# Mutating an antibody Fv against an ArsR family regulator

The target was a DNA-binding transcriptional regulator of the ArsR family, from Alphaproteobacteria.

Target sequence: MDINAALSAFGALSQKTRLEVFRLLINAGPAGMSAGDIGEVLGVRQNTMSANLSVLLQAGLVRNEREGRTVRYFADLEGTKELLTFLMADCCGGHPELCAQVMEAIACRKI

Starting Fv, with each chain numbered sequentially: VH: QVQLVQSGAEVKKPGASVKVSCKAFGYTFTDYLIHWVRQAPGQGLEWVGWIDPESGDTNYAQKFQGRVTMTRDTSISTAYMELSRLRSDDTAVYYCARMQIPGRALDIWGQGTMVTVSS VL: DIQMTQSPSSVSASVGDRVTIACRASESVKYFLNWYQQRPGKAPQLLIYAAIMLESGVPSRFSGSGSGTDFTLTINSLQPEDFATYYCQQARKLPTTFGGGTKLEIK

The predicted pose of the binder on its target:
């Protein structure tokens, strides 16, 4: 991921609704969510939600799949990985233990 | 600053009525539903109902239907809840709360009004 | 009506501990699940809306997870101000209903 792609991803997340959408989709995991369900819980009109999802799609932060007559949205874990990898850069300034601490702090673990 | 300020504590006898006020500050009163939630001493939260300040529309929990009336005065940004035919088990703190759109969450609460019903 | 069951009803913990509070709905409430903190003698305050969203001004040590019927509030590294009662609320269907509360006490 280059700096322009990273800037695009941060631009997409730099709006409250788009950040909420992304957080919901991360939480939904492999099940995903329809645009209708996202809009219902966030109280966002259909065409505004479609515009927000389009920005996230174009930034590589979400993906969609057609499921019969509906479209389901998912967090794009590959795009998310690329953004985090860009931020964490090589060796955290010569202190790889700090990168490991950050990665451990954000790891999702079931107990 | 956004806040809801409620009227003071009330002591009532069984069979009486009480009217609690809830004045909104720092936001457009008619843009948000106002919910009423009560809490008996040492107990959990119980929903009473809501009012839409714009239209005056209401929705009451079945338990209170016929005993509760919610009103508002948009000129002074104030909601009211009146509970009639009071019983000792109506003794509670009564809260008003504003409902935000995301999650339909109650994002701003009044300080509460203690209503004591005793013989 | 949708019944909300919280567990545990009380928990004793120390400053710095990690605490997890569970909330279960009798039917799916999707993401319409909110969490509130109530300190003694005070009004409830919104902590988390839409199951996972941190309310403005709420410390990042609070987090919510879940959807549908099973939800969790987690408090990482407890602070003295976190000793309070916590309530979940479903807001999918009227009447909106609350869990019975979880009292978090200092050990």
């Amino acid at each position: 991921m280059d700096i322009n792609a990273a800037l695009s991803a941060f631009g997409a997340l730099s709006q409250k609704t788009r950040l909420e959408v992304f957080r919901l989709l991360i939480n939904a995991g492999p099940a995903g969510m329809s645009a209708g369900d996202i809009g219902e819980v966030l109280g966002v009109r259909q065409n505004t939600m479609s515009a927000n999802l389009s920005v996230l799609l174009q930034a590589g932060l979400v993906r969609n799949e057609r499921e019969g007559r509906t479209v389901r949205y998912f967090a794009d874990l590959e795009g998310t990985k690329e953004l985090l990898t860009f931020l964490m850069a090589d060796c955290c300034g010569g202190h790889p233990e700090l990168c490991a601490q950050v990665m451990e702090a954000i790891a999702c673990r079931k107990i | 600053q956004v806040q809801l300020v409620q009227s003071g504590a009330e002591v009532k006898k069984p069979g009486a009525s009480v009217k609690v006020s809830c004045k909104a500050f720092g936001y457009t009163f008619t843009d948000y539903l106002i919910h009423w939630v009560r809490q008996a001493p040492g107990q959990g939260l119980e929903w009473v109902g809501w009012i839409d300040p714009e239209s005056g529309d209401t929705n009451y929990a079945q338990k209170f239907q016929g005993r509760v009336t919610m009103t508002r005065d948009t000129s002074i940004s104030t909601a009211y809840m009146e509970l009639s035919r009071l019983r000792s088990d109506d003794t509670a703190v009564y809260y008003c709360a504003r409902m935000q759109i995301p999650g339909r969450a109650l994002d701003i609460w009044g300080q509460g009004t203690m209503v004591t019903v005793s013989s | 009506d949708i019944q909300m069951t919280q567990s545990p009803s009380s928990v004793s913990a120390s400053v710095g501990d990690r605490v997890t509070i569970a909330c279960r709905a009798s039917e799916s409430v999707k993401y319409f699940l909110n969490w509130y903190q109530q300190r003694p003698g005070k009004a409830p305050q919104l902590l988390i809306y839409a199951a996972i969203m941190l309310e403005s001004g709420v410390p990042s040590r609070f987090s919510g997870s879940g959807s549908g019927t099973d939800f969790t509030l987690t408090i990482n590294s407890l602070q003295p101000e976190d000793f309070a009662t916590y309530y979940c609320q479903q807001a999918r269907k009227l009447p909106t209903t609350f869990g019975g509360g979880t009292k978090l006490e200092i050990k």

The structures and binding outcomes here are all computed predictions, with no measurements behind them.

## VH P102F

With VH P102F, the binder was expected to bind far less tightly. VH Pro102, in CDR-H3, had only grazed target Val41 and Leu42, and with phenylalanine there the candidate had no reliable placement on the target. Proline restricts the backbone, so this loop may have depended on its stiffness. The starting design remained the incumbent.

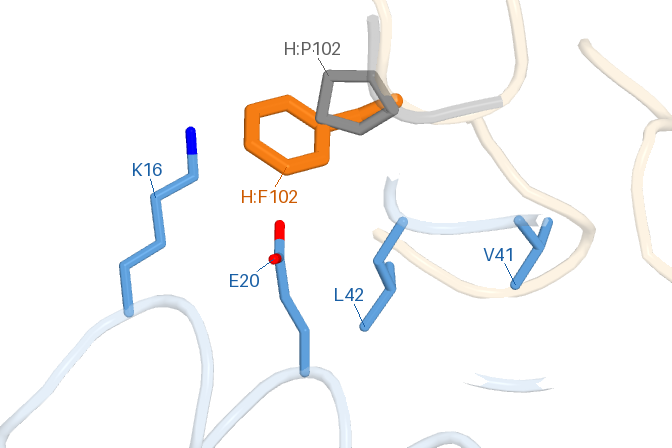
VH P102F laid onto the earlier design's pose near target Lys16, Glu20, Val41 and Leu42, with the old side chain gray, the new one orange and target residues blue. Each close-up shows one of several predicted models, with close polar atoms joined by dashes; the text follows the consensus of the predictions, so the two can differ.

## VL K93S

The change was VL K93S, and the predicted hold on the target was about the same. Neither lysine nor serine made lasting contact from this CDR-L3 position, which fits the neutral result. The mutation was not kept.

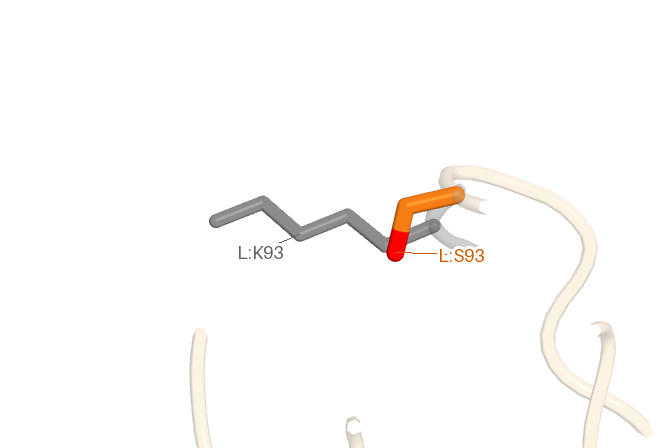
VL K93S, with no target residue close enough to draw.

## VH L33I/VL I52F

When it came to VH L33I/VL I52F, modelled binding got better. VH position 33 had no steady contact before or after. In CDR-L2, VL Ile52 had rested against target Leu24 and Asn27, and the larger phenylalanine also reached Ala28 along that helix.

The binder shifted, too. VL Tyr31 traded target Leu24 for Asp37, VL Met53 traded target Glu20 for Asn27, and VL Tyr49 lost its hydrogen bond to target Glu20. Broader helix coverage may have helped, though this candidate alone could not separate the mutations. Both entered the incumbent.

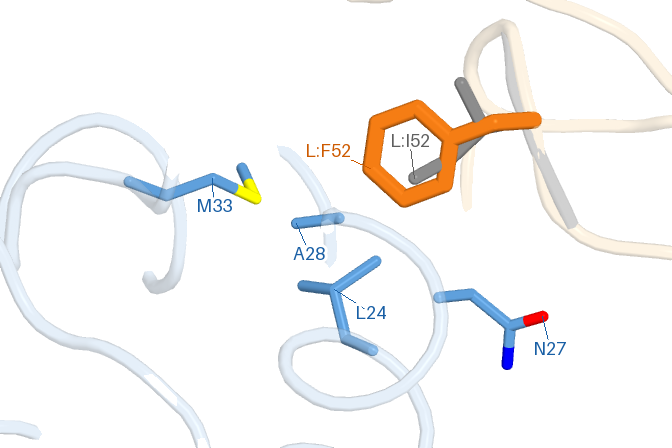
VL I52F near target Leu24, Asn27, Ala28 and Met33, with the old binder laid onto the new pose.

## VH G103Y/VL F52Y

Here's what VH G103Y/VL F52Y did: it sharply lowered predicted affinity. VH Gly103 had formed a backbone-to-backbone hydrogen bond with target Val41, while VL Phe52 covered target Leu24, Asn27 and Ala28. No dependable complex emerged for the candidate. A bulky ring replacing glycine could have obstructed the close backbone approach, but either mutation might have contributed. Both were dropped.

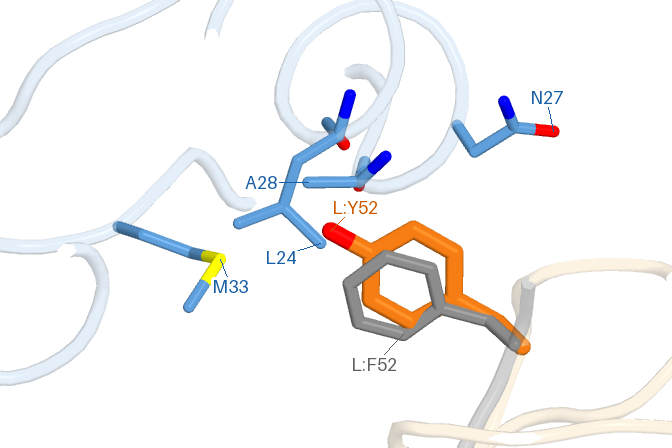
VL F52Y laid onto the earlier design's pose near target Leu24, Asn27, Ala28 and Met33.

## VL K30N

When VL K30N was applied, contact with the target was predicted to weaken. VL Lys30, in CDR-L1, had formed salt bridges with target Asp37 and Glu40, whereas the shorter, neutral asparagine merely brushed Asp37 and Val41.

As the binder moved, VL Tyr31 left target Asp37 for Leu24 and a hydrogen bond with Asn27. VL Phe52 lost target Ala28, and VL Met53 lost target Arg23. The new contacts apparently could not replace the charge pairing, and lysine stayed.

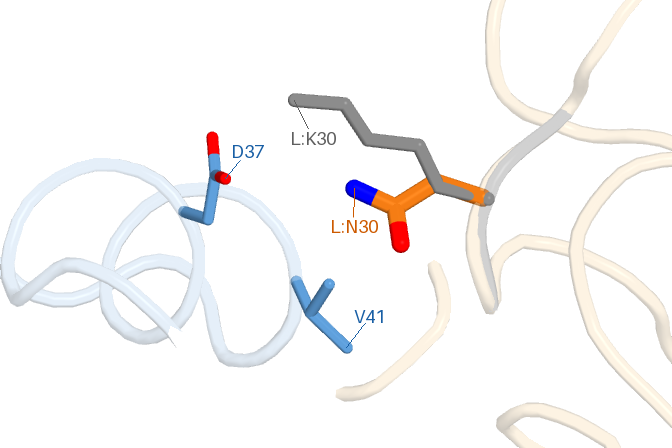
VL K30N near target Asp37 and Val41, with the old binder laid onto the new pose.

## VL F52I

When VL F52I was introduced, the computed complex was weaker. Isoleucine touched target Arg23, Leu24 and Asn27 but missed Ala28. The earlier shift largely reversed: VL Tyr49 and Met53 regained target Glu20, while VL Tyr31 lost target Asp37 and VL Met53 lost target Asn27. Because VH Ile33 remained, this reversion isolated a benefit from VL Phe52, which the incumbent retained.

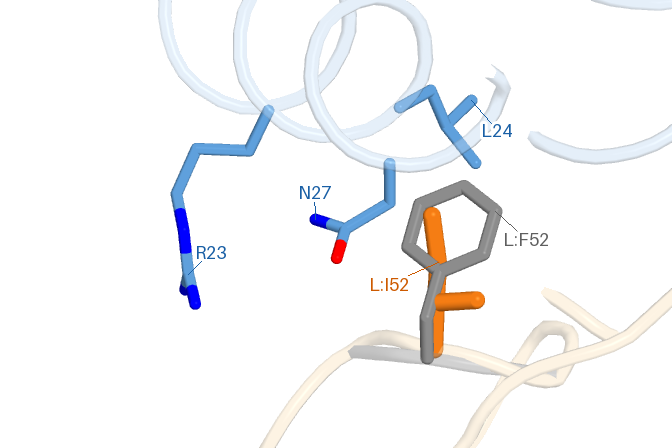
VL F52I near target Arg23, Leu24 and Asn27, with the old binder laid onto the new pose.

## VH P102Y

With VH P102Y, the binder was expected to bind less tightly. Proline had sat against target Leu42, and tyrosine extended to Lys16 and Glu20 as well. The wider contact did not explain the loss, though altered loop behavior might. The incumbent stood.

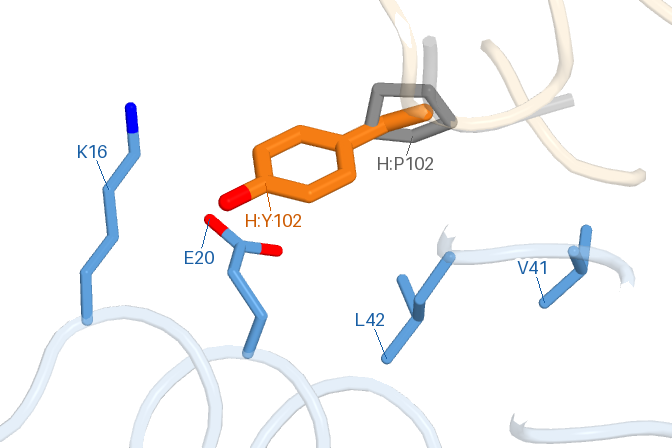
VH P102Y beside target Lys16, Glu20, Val41 and Leu42.

## VL Y31W/M53H

The change was VL Y31W/M53H, and the predicted hold became much looser. VL Tyr31 had lain against target Met33, Asp37 and Val41, and VL Met53 against target Arg23, Leu24 and Asn27. The candidate could not be placed with any certainty and was discarded. Tryptophan's bulk, histidine's rigid polar ring, or both may have spoiled the fit.

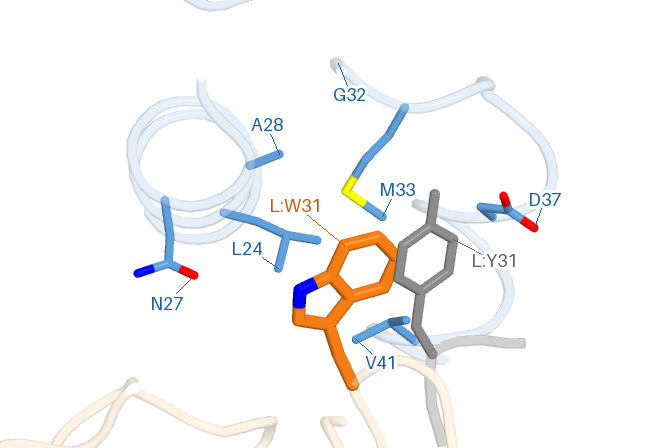
VL Y31W among target residues including Leu24, Met33, Asp37 and Val41.

## VL T96S

As for VL T96S, modelled binding improved. The mutation removed a methyl group in CDR-L3, where neither residue steadily touched the target, so the contacts offered no explanation. VL Ser96 joined the incumbent.

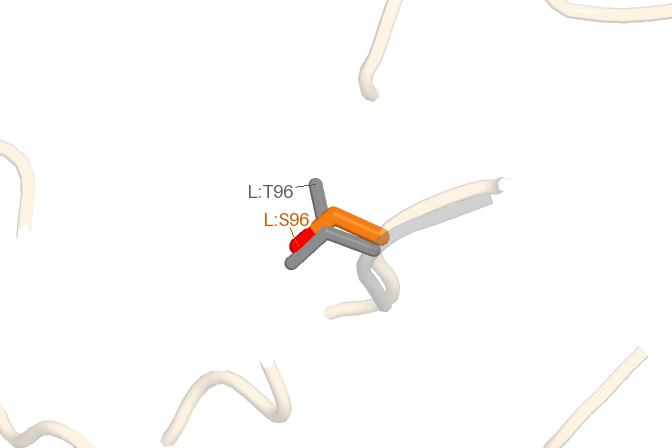
VL T96S, with no target residue near enough to show.

## VH P102F/VL L94S

What VH P102F/VL L94S did was greatly lower predicted affinity. VH Pro102 had leaned on target Leu42, while VL Leu94 had no stable contact. The candidate lacked a trustworthy bound arrangement, echoing VH P102F alone, although a cost from the serine could not be excluded. Neither mutation was kept.

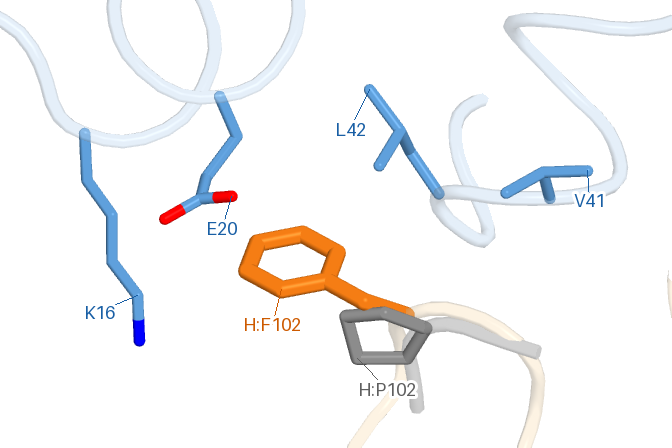
VH P102F beside target Lys16, Glu20, Val41 and Leu42.

## VL F32H/M53I

When VL F32H/M53I was applied, the interaction was predicted to weaken severely. VL Phe32 had pressed against target Glu40 and Val41, and VL Met53 had followed the helix around target Leu24. No convincing complex remained. Histidine is more polar than phenylalanine, and branched isoleucine less pliable than methionine, so either could have disturbed the packing. The incumbent was unchanged.

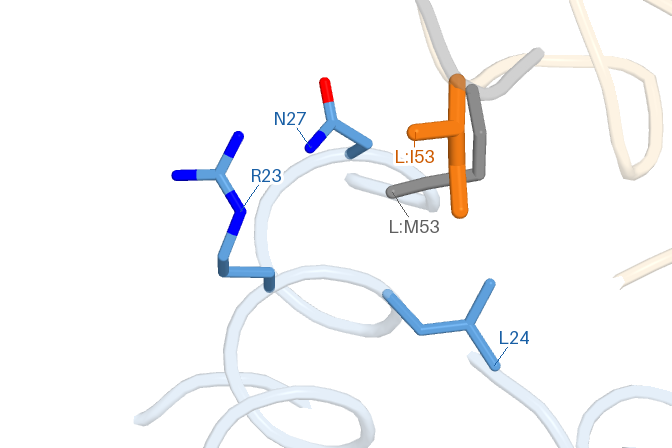
VL M53I laid onto the earlier design's pose near target Arg23, Leu24 and Asn27.

## VL K30R

When VL K30R was introduced, the computed complex was far weaker. Arginine preserved the positive charge that had paired with target Asp37 and Glu40, yet the candidate found no reliable binding position. Charge alone seemed insufficient, perhaps because arginine's broad, flat tip fitted less well than lysine's compact amine. Lysine was retained.

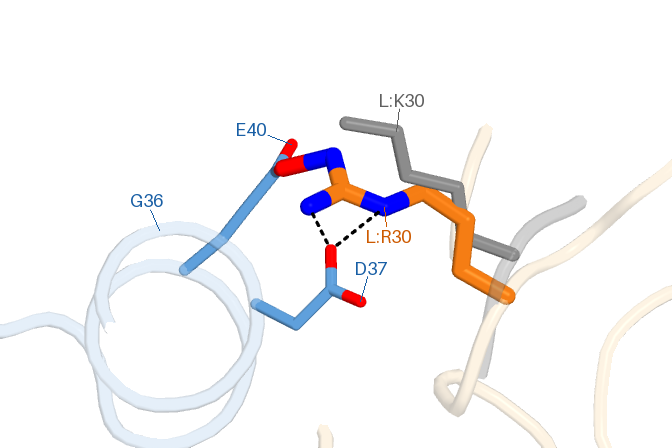
VL K30R beside target Gly36, Asp37 and Glu40.

## VH P102L/VL F32N

With VH P102L/VL F32N, the binder was expected to bind much less tightly. The pair replaced both the proline against target Leu42 and the aromatic ring against target Glu40 and Val41, leaving the binding geometry uncertain. A looser loop and lost hydrophobic surface were both plausible causes. The candidate was set aside.

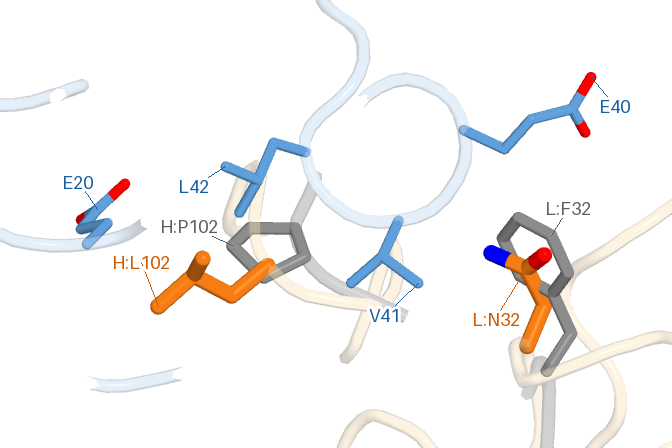
VH P102L/VL F32N beside target Glu20, Glu40, Val41 and Leu42.

## VH P102F on the updated incumbent

The change was VH P102F alone, and the predicted hold was far looser. Proline's contact with target Leu42 again gave way to an ill-defined complex. The mutations accumulated so far had evidently not made phenylalanine acceptable, and the incumbent stood.

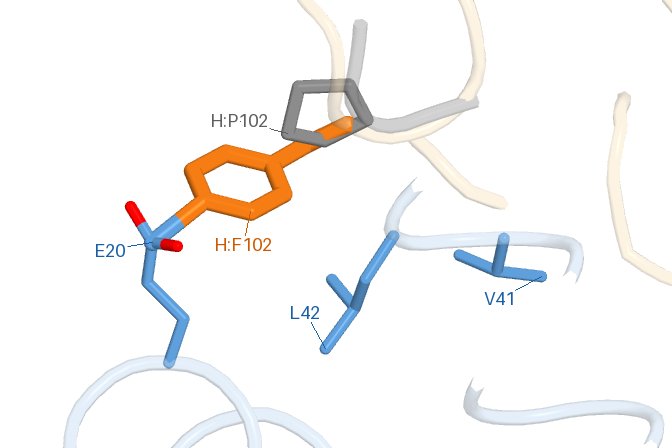
VH P102F beside target Glu20, Val41 and Leu42.

## VH Q100R/P102F

When it came to VH Q100R/P102F, modelled binding got better. Where proline had met only target Leu42, VH Phe102 spread across target Glu20, Leu24, Val41 and Leu42, a mostly hydrophobic patch suited to an aromatic ring.

Only VH Q100R distinguished this candidate from the previous one, yet neither glutamine nor arginine steadily contacted the target. Arginine may have helped CDR-H3 adopt a shape that presented the ring, though it was never tried alone. The pair was carried into the incumbent.

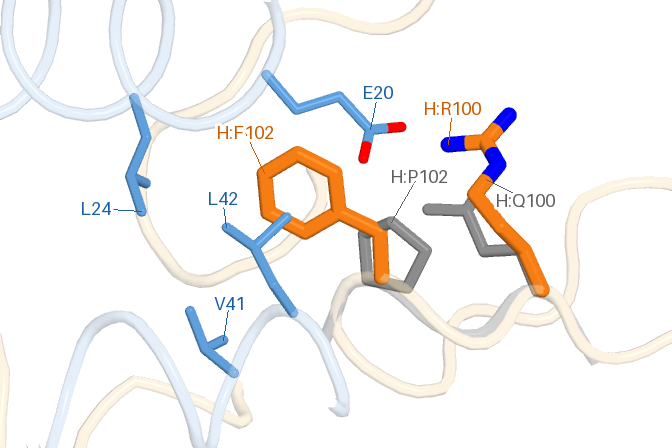
VH Q100R/P102F with target Glu20, Leu24, Val41 and Leu42.

## VL M53F

Here's what VL M53F did: it cut predicted affinity steeply. Phenylalanine kept methionine's contacts with target Arg23 and Leu24 but lost Asn27. Elsewhere, VH Phe102 lost target Leu24, VL Tyr31 lost target Asp37, and VL Phe52 lost target Ala28.

Gains included a salt bridge from VH Arg104 to target Glu40 and contact between VH Ile101 and target Gly43. The rigid ring seemingly disrupted more valuable packing than it created, and methionine stayed.

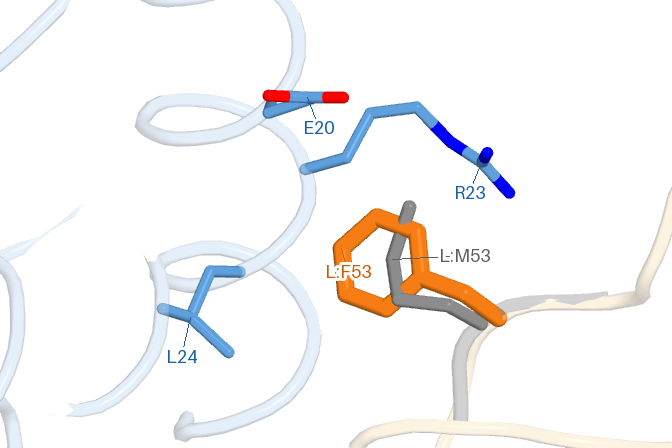
VL M53F near target Glu20, Arg23 and Leu24, with the old binder laid onto the new pose.

## VL F52Y

When VL F52Y was applied, contact with the target was expected to weaken. Tyrosine still met target Asn27 and Ala28 but gave up Leu24. Accommodating its polar hydroxyl may have drawn the ring off that hydrophobic side chain. The incumbent kept phenylalanine.

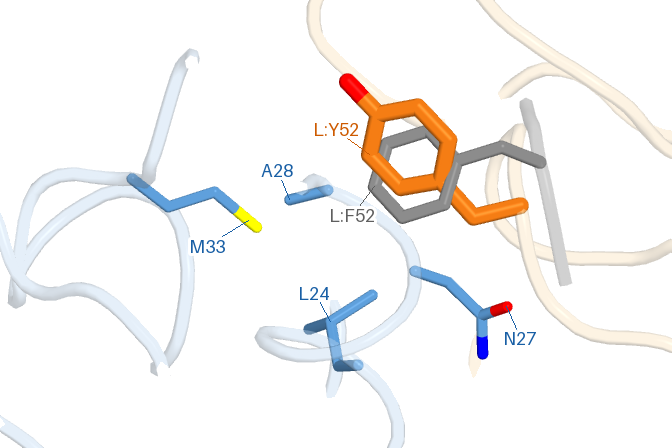
VL F52Y beside target Leu24, Asn27, Ala28 and Met33.

## VL Y31W/F32L

When VL Y31W/F32L was introduced, the computed complex was much weaker. VL Trp31 retained target Met33 and Asp37, and VL Leu32 retained target Glu40, but both lost target Val41. Target Leu24 also slipped away from VH Phe102 and VL Met53, and target Ala28 from VL Phe52.

New packing by VH Ile101 against target Gly43 and VL Lys30 against target Asp37 did not compensate. Reduced hydrophobic coverage was a likely cause, though neither mutation could be singled out. Both were rejected.

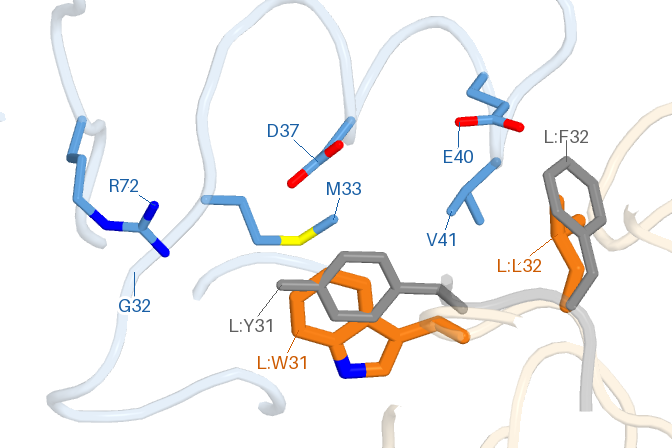
VL Y31W/F32L among target residues including Met33, Asp37, Glu40 and Val41.

## The resulting design

The best design was the VH Q100R/P102F candidate, carrying VH L33I/Q100R/P102F and VL I52F/T96S in all. It was predicted to bind far better than the starting Fv, through a confidently modelled interface.

Final sequence: VH: QVQLVQSGAEVKKPGASVKVSCKAFGYTFTDYIIHWVRQAPGQGLEWVGWIDPESGDTNYAQKFQGRVTMTRDTSISTAYMELSRLRSDDTAVYYCARMRIFGRALDIWGQGTMVTVSS VL: DIQMTQSPSSVSASVGDRVTIACRASESVKYFLNWYQQRPGKAPQLLIYAAFMLESGVPSRFSGSGSGTDFTLTINSLQPEDFATYYCQQARKLPSTFGGGTKLEIK

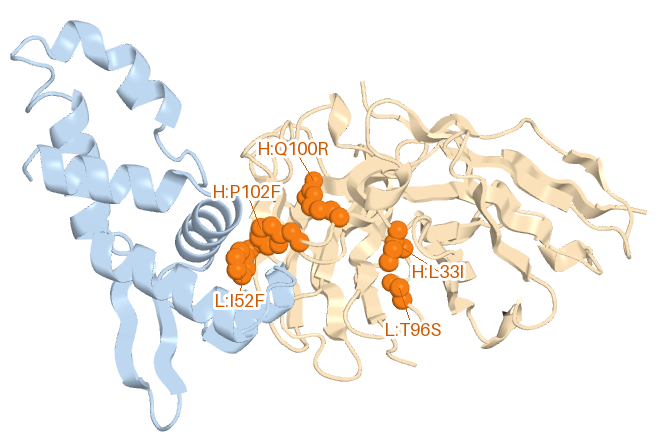
The whole final complex, with the target pale blue, the binder pale orange and side chains that differ from the start as orange spheres.

## What this target wants from a binder

The predictions favored hydrophobic coverage of target Leu24, Val41 and Leu42, with charge pairing alongside. In CDR-L1, that meant VL Lys30 facing target Asp37 and Glu40, and the aromatic VL Tyr31 and Phe32 against target Val41. In CDR-L2, the nonpolar ring of VL Phe52 and the flexible VL Met53 covered the target helix from Arg23 to Ala28.

In CDR-H3, small VH Gly103 supplied a backbone hydrogen bond to target Val41, and VH Phe102 was favored only alongside VH Arg100. That arginine and VL Ser96 both mattered without steady target contact.

The predictions argued against asparagine or arginine at VL 30, isoleucine or tyrosine at VL 52, phenylalanine at VL 53, and an aromatic ring introduced alone at VH 102. Replacements at VL 31, VL 32 and VH 103 also fared badly, but were tried only in pairs, so their individual costs remained uncertain.